Mutating a nanobody against a bacterial DUF2267 domain-containing protein

The target was a bacterial DUF2267 domain-containing protein: MSATGLAVFDKTLQETNAWLKIVTHELEIEDRESAYTALKAALHALRDRIGPENCTHLGAQLPLLVRGAYYEGWHMAGTPTKERHLEGFVEHVRRQLPKGSTIDPERAARATFIALRQRLDPGEFNKLVKILPPELRQLWPTIPTSE

The starting nanobody, numbered sequentially rather than by an antibody scheme: QVQLQESGGGLVQPGGSLRLSCAASGFTFSHYAMYWVRQAPEKGLEWVSTISSGGSLTYYKDSVKGRFTVSRDNAKNTLYLQMNSLKPEDAAQYYCAKTKGTYFYRRVTESNLDYRGQGTQVTVSS

In silico complex, binder last:
């Protein structure tokens, strides 16, 4: 059944809602708009940190609507950013949150990376993690070795 | 039930140092941003420092920046405040605090606090 009359729109809405459900669960919030701002902020910080080529590889794996949010406002010329330590990267996430947001930017990053772990191909997720400096990898969920 | 228990206060001379600790229980400590606040006699509650749930972001009241360092050990459910170069104006009852949800505030006022401990006294005397 098509709610919008176009299957690709219905699918990306369903997929985006699935991502938001993961983020709301991990942040322990019910407000889906806040979860959307958290997801977008963390994806923006990640997009800017991994450089243009890796950014496009990640983008190709995102649902259509999530991909649109991921690319919003991108200024490629200033990338990659140079954060090597948690404080700098988490501050980048904080700057991407709406003014007045009460979302913990470190939790926003961790929740978003859990969504990436659950929704991306495991091999592509592993490649993405390996792009980052070792300290930033602490924000990422561990990959179960038995799976 | 939430419990926060501060310790490490005492009497020091100006320029001295103290390290405050806050033992937390009754909630998932690692999910909460934590705060240090203080209250001098006949004064309102004053925000001192904020630390994010994982410890990666810290904020300080301007008058203590560079002198105080907030930290946390989530494996031990403990919050710390290292206070160096203490001044007479730092004398107060110091409390660790949390807000009701896992919400993060850059700084807090009495109106956003859910719970604070009994406090520990810091006295700076000549």
């Amino acid at each position: 059944m098509s709610a919008t009359g176009l299957a690709v729109f219905d699918k990306t809405l369903q997929e985006t809602n699935a991502w938001l459900k993961i983020v709301t669960h991990e942040l322990e919030i019910e407000d889906r708009e806040s979860a959307y701002t958290a997801l977008k902020a963390a994806l923006h910080a990640l997009r800017d940190r991994i450089g243009p080529e890796n950014c496009t590889h990640l983008g190709a794996q995102l649902p259509l609507l999530v991909r649109g949010a991921y690319y919003e406002g991108w200024h490629m010329a200033g990338t990659p950013t140079k954060e090597r330590h948690l404080e700098g990267f988490v501050e980048h996430v904080r700057r991407q949150l709406p003014k007045g947001s009460t979302i913990d930017p470190e939790r926003a990053a961790r929740a978003t990376f859990i969504a990436l772990r659950q929704r991306l191909d495991p091999g592509e997720f592993n490649k993405l993690v390996k792009i980052l400096p070792p300290e930033l990898r602490q924000l990422w969920p561990t990959i179960p070795t038995s799976e | 039930q939430v419990q926060l228990q501060e310790s490490g206060g005492g009497l020091v001379q100006p320029g001295g140092s103290l390290r405050l600790s806050c033992a937390a229980s009754g909630f998932t400590f690692s999910h909460y941003a934590m705060y240090w606040v203080r209250q001098a006699p006949e004064k309102g509650l004053e925000w001192v420092s904020t630390i994010s749930s994982g410890g990666s972001l810290t904020y300080y009241k301007d008058s203590v920046k560079g002198r105080f360092t907030v930290s946390r050990d989530n494996a031990k459910n403990t919050l710390y405040l290292q206070m160096n170069s203490l001044k007479p104006e730092d004398a107060a009852q110091y409390y660790c605090a949390k807000t009701k949800g896992t919400y993060f505030y850059r700084r807090v006022t009495e109106s956003n606090l859910d719970y604070r401990g009994q406090g520990t006294q810091v006295t700076v005397s000549s």

All structures, and all verdicts on whether a mutation strengthened, weakened or maintained binding, came from computation rather than measurement.

The first mutant, T102→A in the binder's CDR3, was predicted to bind more weakly than the starting design. The threonine had hydrogen-bonded to the backbone of target L27 and to target R107, against which it also rested. Alanine lacks the hydroxyl for those bonds, but the mutant could not be placed reliably on the target. The starting design remained the template, the best design so far and the basis for the next mutant.

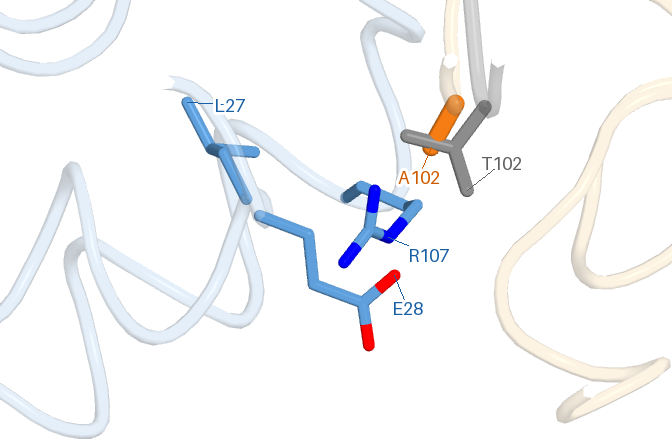
Binder T102→A beside target L27, E28 and R107, with the old side chain gray, the new one orange and target residues blue. Here and below, any dashes link polar atoms that lie close in one sampled model; a bond that most other predictions lack is treated as absent in the text.

H31→R in CDR1 came out behind in the prediction and was dropped. The histidine had lain against target R107. Arginine may have brought unwelcome positive charge there, though no dependable model of the complex emerged to show it.

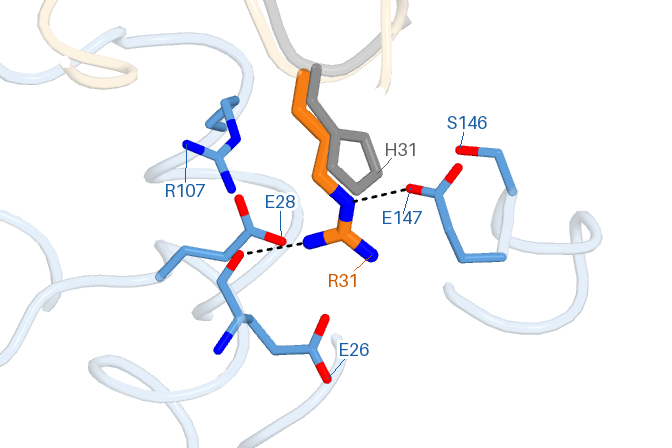
Binder H31→R with target E26, E28, R107, S146 and E147.

Combining S52→E, L57→W, T102→D and Y105→S gave a poorer predicted binder, so the template stayed. Binder S52 had grazed target D104 and E106, L57 had covered target V90 and E91, and Y105 had touched target T102. Glutamate near two acids could have been repelled, but the mutant's placement was uncertain and no single mutation could be blamed.

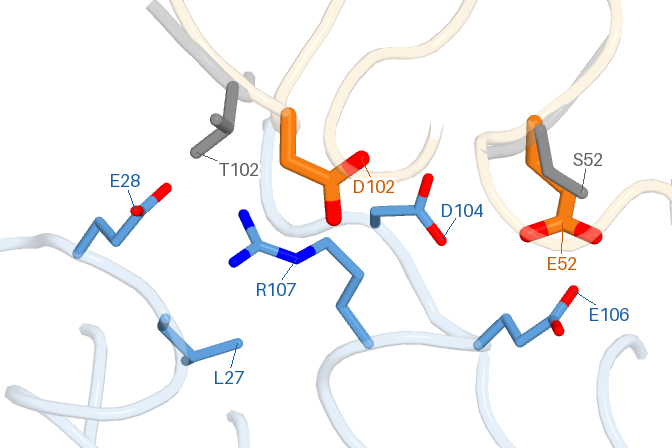
Binder T102→D and S52→E, laid onto the template's pose, with target L27, E28, D104, E106 and R107.

A mutant carrying A33→S, S56→V, T102→A and F104→L was predicted to bind more tightly and became the template. Binder S33 hydrogen-bonded to target D104, which alanine had only brushed. In CDR2, V56 gave up serine's hydrogen bonds to target E106 and leaned on target E87 as well as L86 and V90. Binder A102 lost the threonine's side-chain bonds but paired its backbone with those of target L27 and D104, nestling against target L27 and R107. Binder L104 kept the backbone bond to target T102 and contact with target D104, while losing target P105. Elsewhere, binder Y32 engaged target E28, and binder Y103 reached target I29. No mutation could be credited individually, and the earlier result for T102→A alone suggested that its companions mattered.

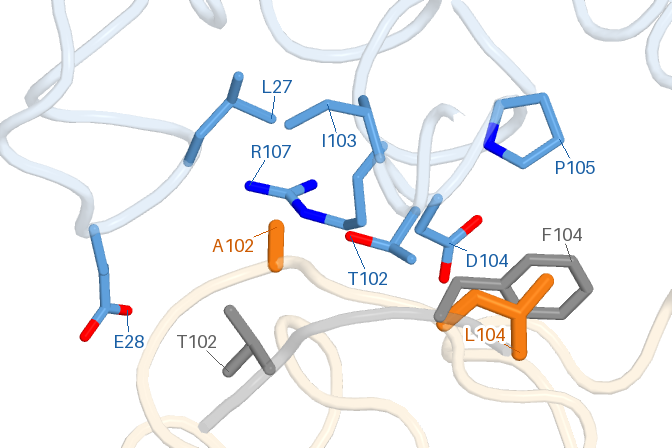
Binder T102→A and F104→L with target L27, E28, T102 through P105, and R107.

G54→N in CDR2 was predicted to diminish binding sharply and was discarded. The glycine's backbone had hydrogen-bonded to target E106. Asparagine perhaps needed more room than this spot offered, though the mutant had no trustworthy bound structure.

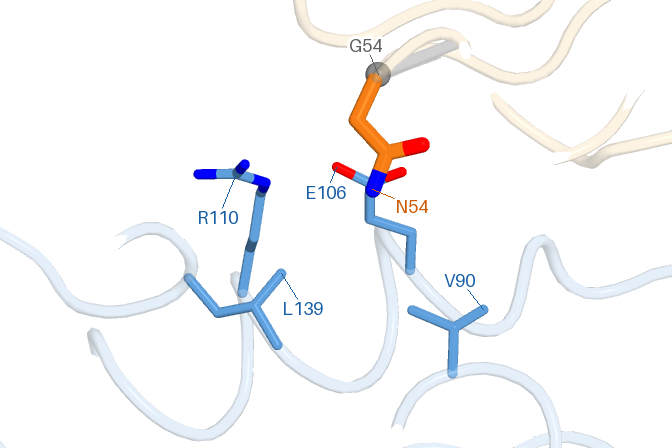
Binder G54→N, laid onto the template's pose, with target V90, E106, R110 and L139.

The binder mutation R107→E in CDR3 came out ahead in the prediction and was carried forward. Neither residue made lasting contact with the target. Elsewhere, the backbone of binder H31 gained a hydrogen bond to the target's own R107, and binder Y32 lost its packing against target E28. The effect was presumably indirect, since the contacts did not clearly explain it.

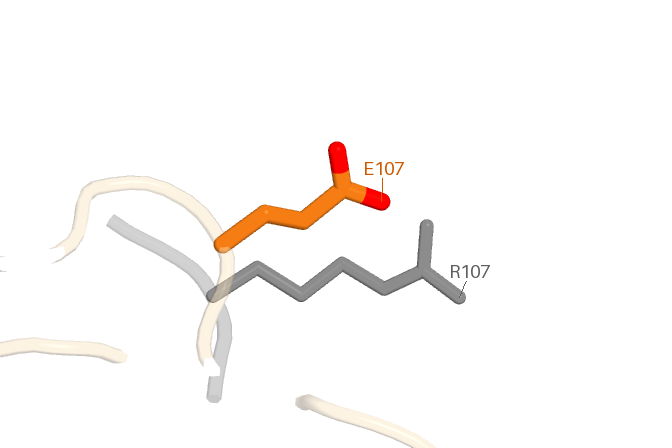
Binder R107→E, with no target residue close enough to be drawn.

S53→M in CDR2 was predicted to be severely damaging and was not kept. Serine had held target D104 through both backbone and side-chain hydrogen bonds. Methionine made neither, lying instead along target E106, R107 and R110, and binder H31 lost a bond to target E28. The added packing apparently could not replace a small polar anchor.

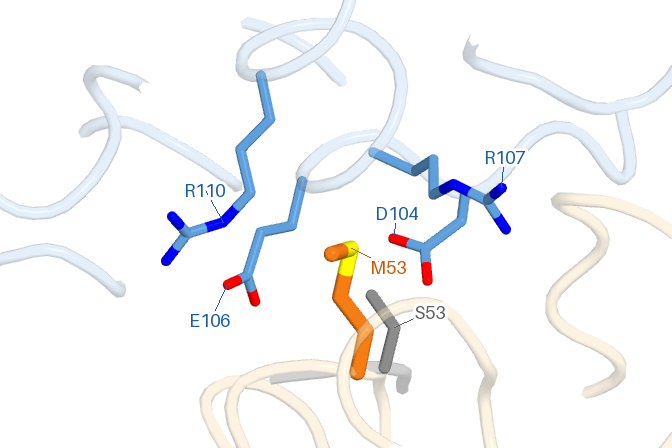
Binder S53→M with target D104, E106, R107 and R110.

G54→S was predicted to be tolerated, with binding about unchanged, and the template kept its glycine. A serine hydrogen bond to target E106 replaced the backbone one, while binder L57 slipped off target V90. The exchange looked roughly even, suggesting space here for a small side chain.

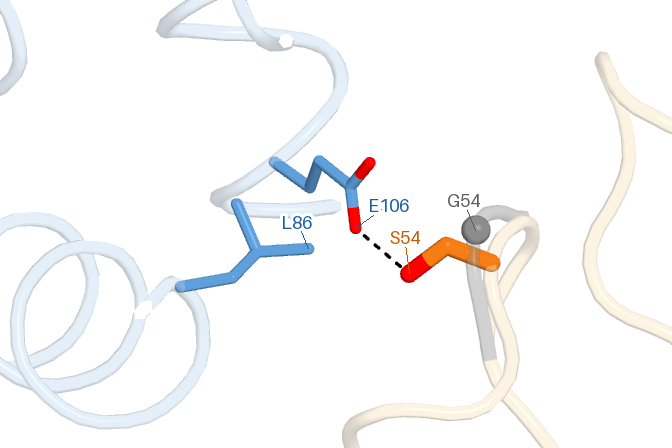
Binder G54→S with target L86 and E106.

With Y103→N in CDR3, the nanobody was predicted to bind more weakly, so tyrosine stayed. The ring had spanned target I29, T102 and I103, whereas asparagine reached only target T102, adding a hydrogen bond to it. New contacts from binder S52 and V56 to target E106 seemingly did not offset the lost hydrophobic coverage.

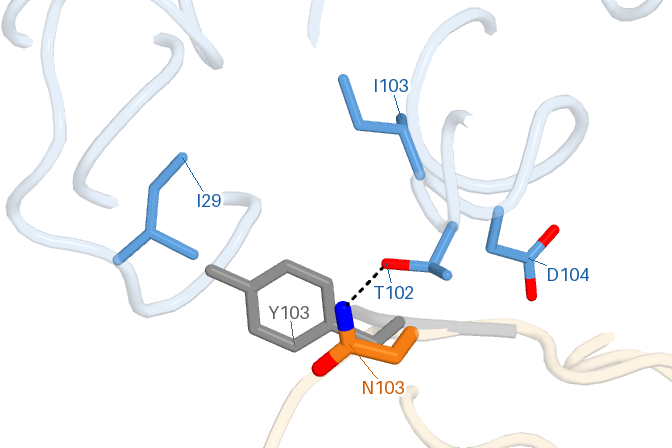
Binder Y103→N with target I29, T102, I103 and D104.

V56→K came out far behind in the prediction and was set aside. Lysine still touched target L86 and E87 but exchanged target V90 for E106, and binder L57 also lost V90. Despite the nearby acids, this patch appeared to suit a compact nonpolar group better than a long cation.

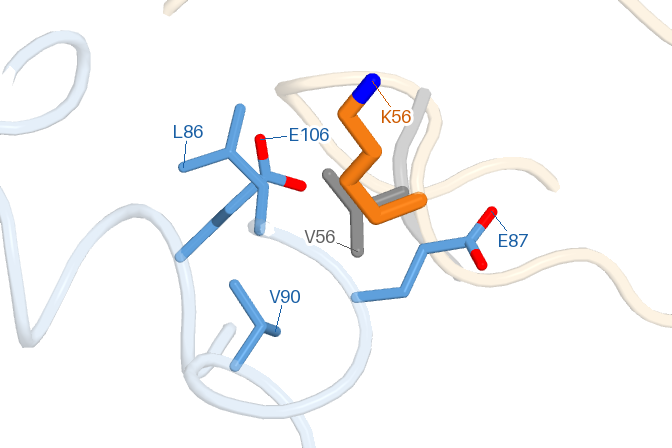
Binder V56→K with target L86, E87, V90 and E106.

Together, S33→R, S53→R, V56→R and Y105→H made a much poorer predicted binder, leaving the template unchanged. Both serines had hydrogen-bonded to target D104, the valine had sat on target L86, E87 and V90, and the tyrosine on target T102. Crowding by the arginines was plausible, but without a reliable pose the cause stayed unresolved.

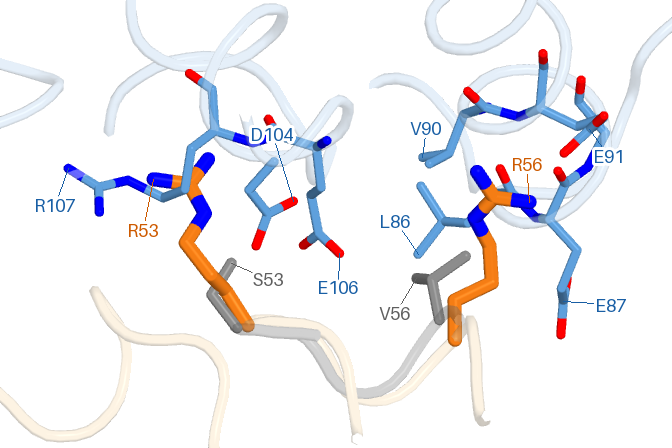
Binder S53→R and V56→R, laid onto the template's pose, with target residues including L86, E87, V90, D104 and E106.

S52→R was predicted to diminish binding and was rejected. Serine had skimmed target D104 and E106, and arginine merely skimmed target D104 and P105, forming no salt bridge. Binder H31 lost its hydrogen bonds to target E28 and R107, and binder S33 its bond to target D104, suggesting that the extra bulk disturbed its surroundings.

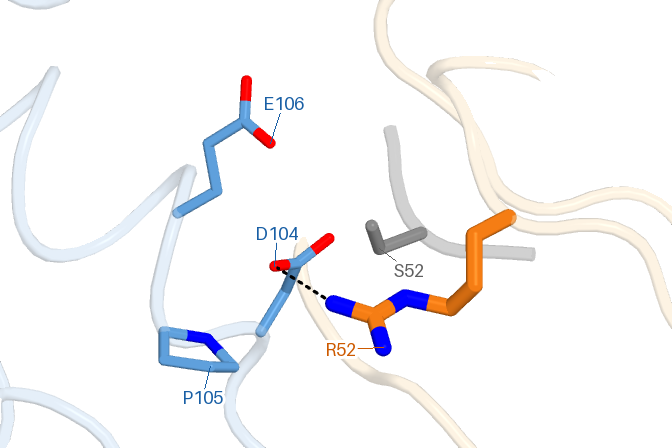
Binder S52→R with target D104, P105 and E106.

H31→R, made this time on the current template, was predicted to boost binding and was adopted. Histidine's hydrogen bond to target E28 became a salt bridge, and arginine also bonded to the backbone of target E26. The backbone bond and packing with target R107 persisted despite the like charges, while binder V56 lost target L86. The same mutation had come out behind on the starting design, so the intervening mutations probably positioned it more favorably.

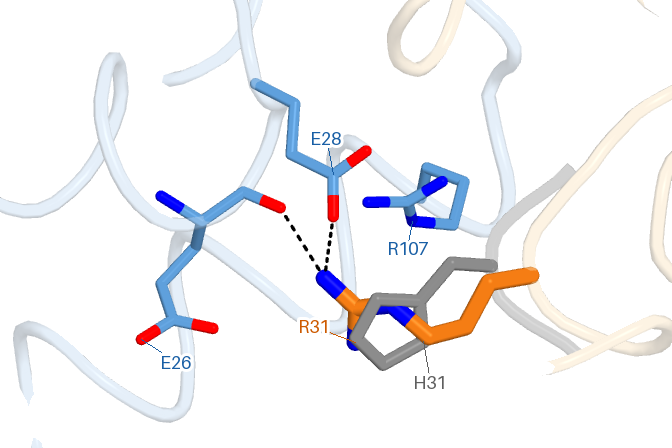
Binder H31→R with target E26, E28 and R107.

The A102→G mutant was predicted to bind far more weakly, and alanine was retained. Glycine preserved the backbone bonds to target L27 and D104 but lost the packing on target L27 and R107. Binder R31 also stopped packing against target R107, as did binder Y103 against target I103. The methyl group likely filled a small space and steadied the loop.

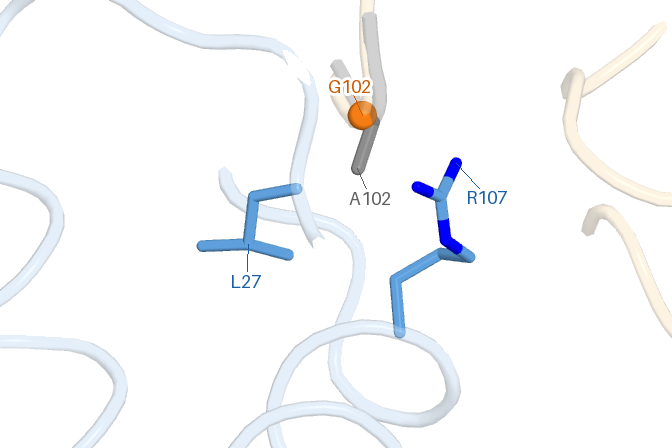
Binder A102→G with target L27 and R107.

Y103→S was predicted to be highly damaging and went no further. Like asparagine, serine hydrogen-bonded to target T102 while abandoning target I29 and I103. Hydrogen bonds from binder R31, Y32 and A102 to target E26, E28 and L27, respectively, also disappeared. Some contacts formed elsewhere, but the ring seemed important for seating this whole region.

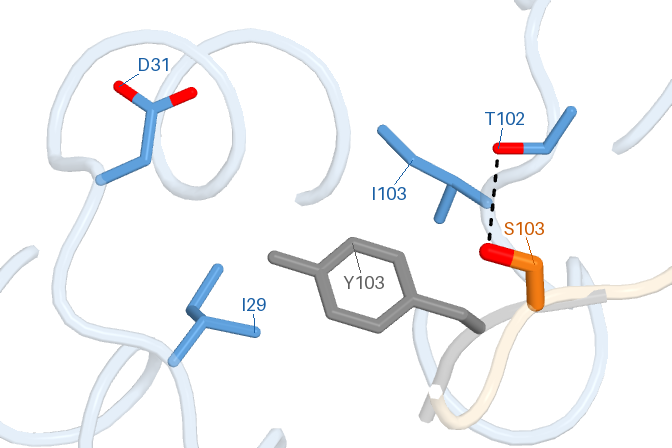
Binder Y103→S with target I29, D31, T102 and I103.

The combination of S33→H, S53→R, G54→R and Y105→S fell far behind in the prediction and did not replace the template. Binder S53 had bonded to target D104 and Y105 had rested on target T102, while S33 and G54 only brushed target D104 and E106. No convincing pose was found. Bulk at the small residues may have hurt, but the mutations could not be separated.

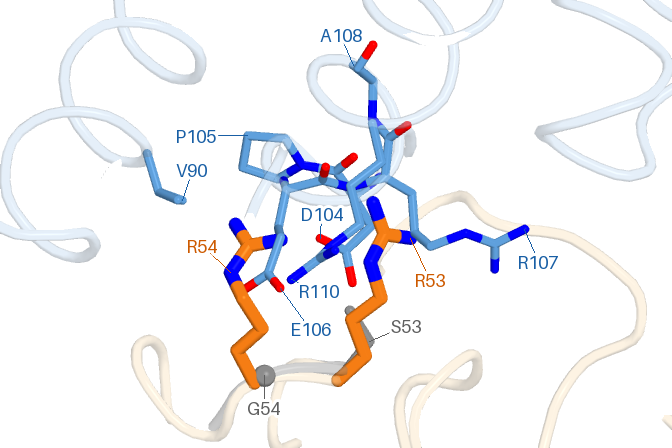
Binder S53→R and G54→R, laid onto the template's pose, with target residues including D104, E106, R107 and R110.

A102→S yielded a much poorer predicted binder and was not adopted. Serine kept alanine's contacts and added hydrogen bonds to target R107 and the backbone of target L27. However, binder R31 lost its bonds to target E26 and R107, even as a few contacts formed elsewhere. The hydroxyl may have competed with that arginine, though the contacts did not fully explain so large a drop.

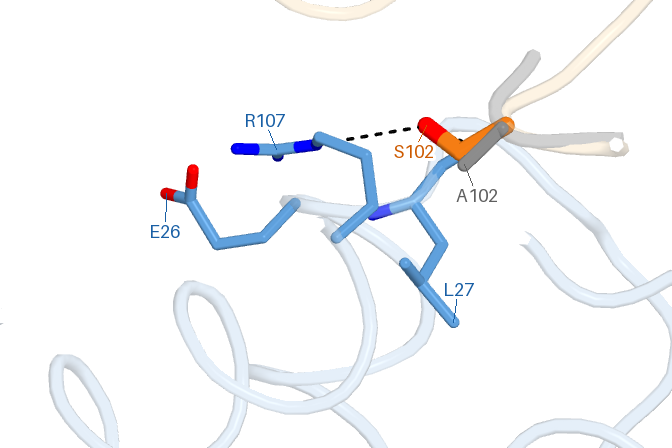
Binder A102→S with target E26, L27 and R107.

The best design carried H31→R, A33→S, S56→V, T102→A, F104→L and R107→E. It was predicted to bind far more tightly than the starting nanobody, with a confidently modelled interface.

Its sequence: QVQLQESGGGLVQPGGSLRLSCAASGFTFSRYSMYWVRQAPEKGLEWVSTISSGGVLTYYKDSVKGRFTVSRDNAKNTLYLQMNSLKPEDAAQYYCAKTKGAYLYREVTESNLDYRGQGTQVTVSS

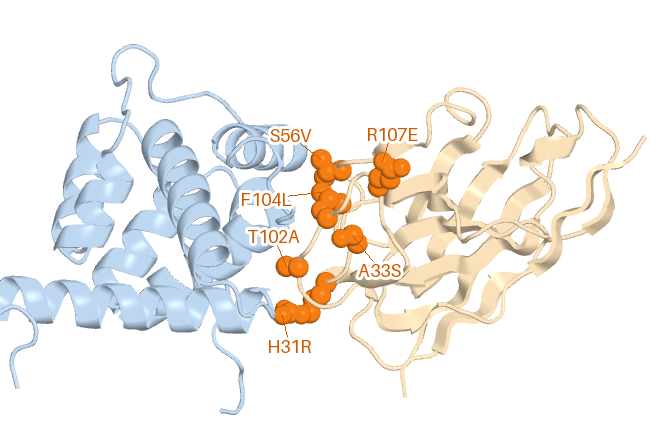
The whole final complex, with the target pale blue, the binder pale orange and side chains that differ from the start as orange spheres.

Against this target, the predictions favored a CDR3 whose backbone paired with target L27, T102 and D104 through binder positions 102 and 104. In the later templates, position 102 did better with alanine than with glycine or serine, and position 103 with a tyrosine covering target I29 and I103. They also favored a small hydrogen-bonding serine at binder 53 for target D104, glycine or serine at 54, and compact valine at 56 against target E87 and V90. Arginine at binder 31, paired with target E28, was predicted to be advantageous once the other mutations were present, and glutamate was preferred to arginine at binder 107 despite making no steady contact. The predictions argued against long side chains at binder 52, 53 and 56, even cations near target acids, and against trading hydrophobic packing for an extra hydrogen bond.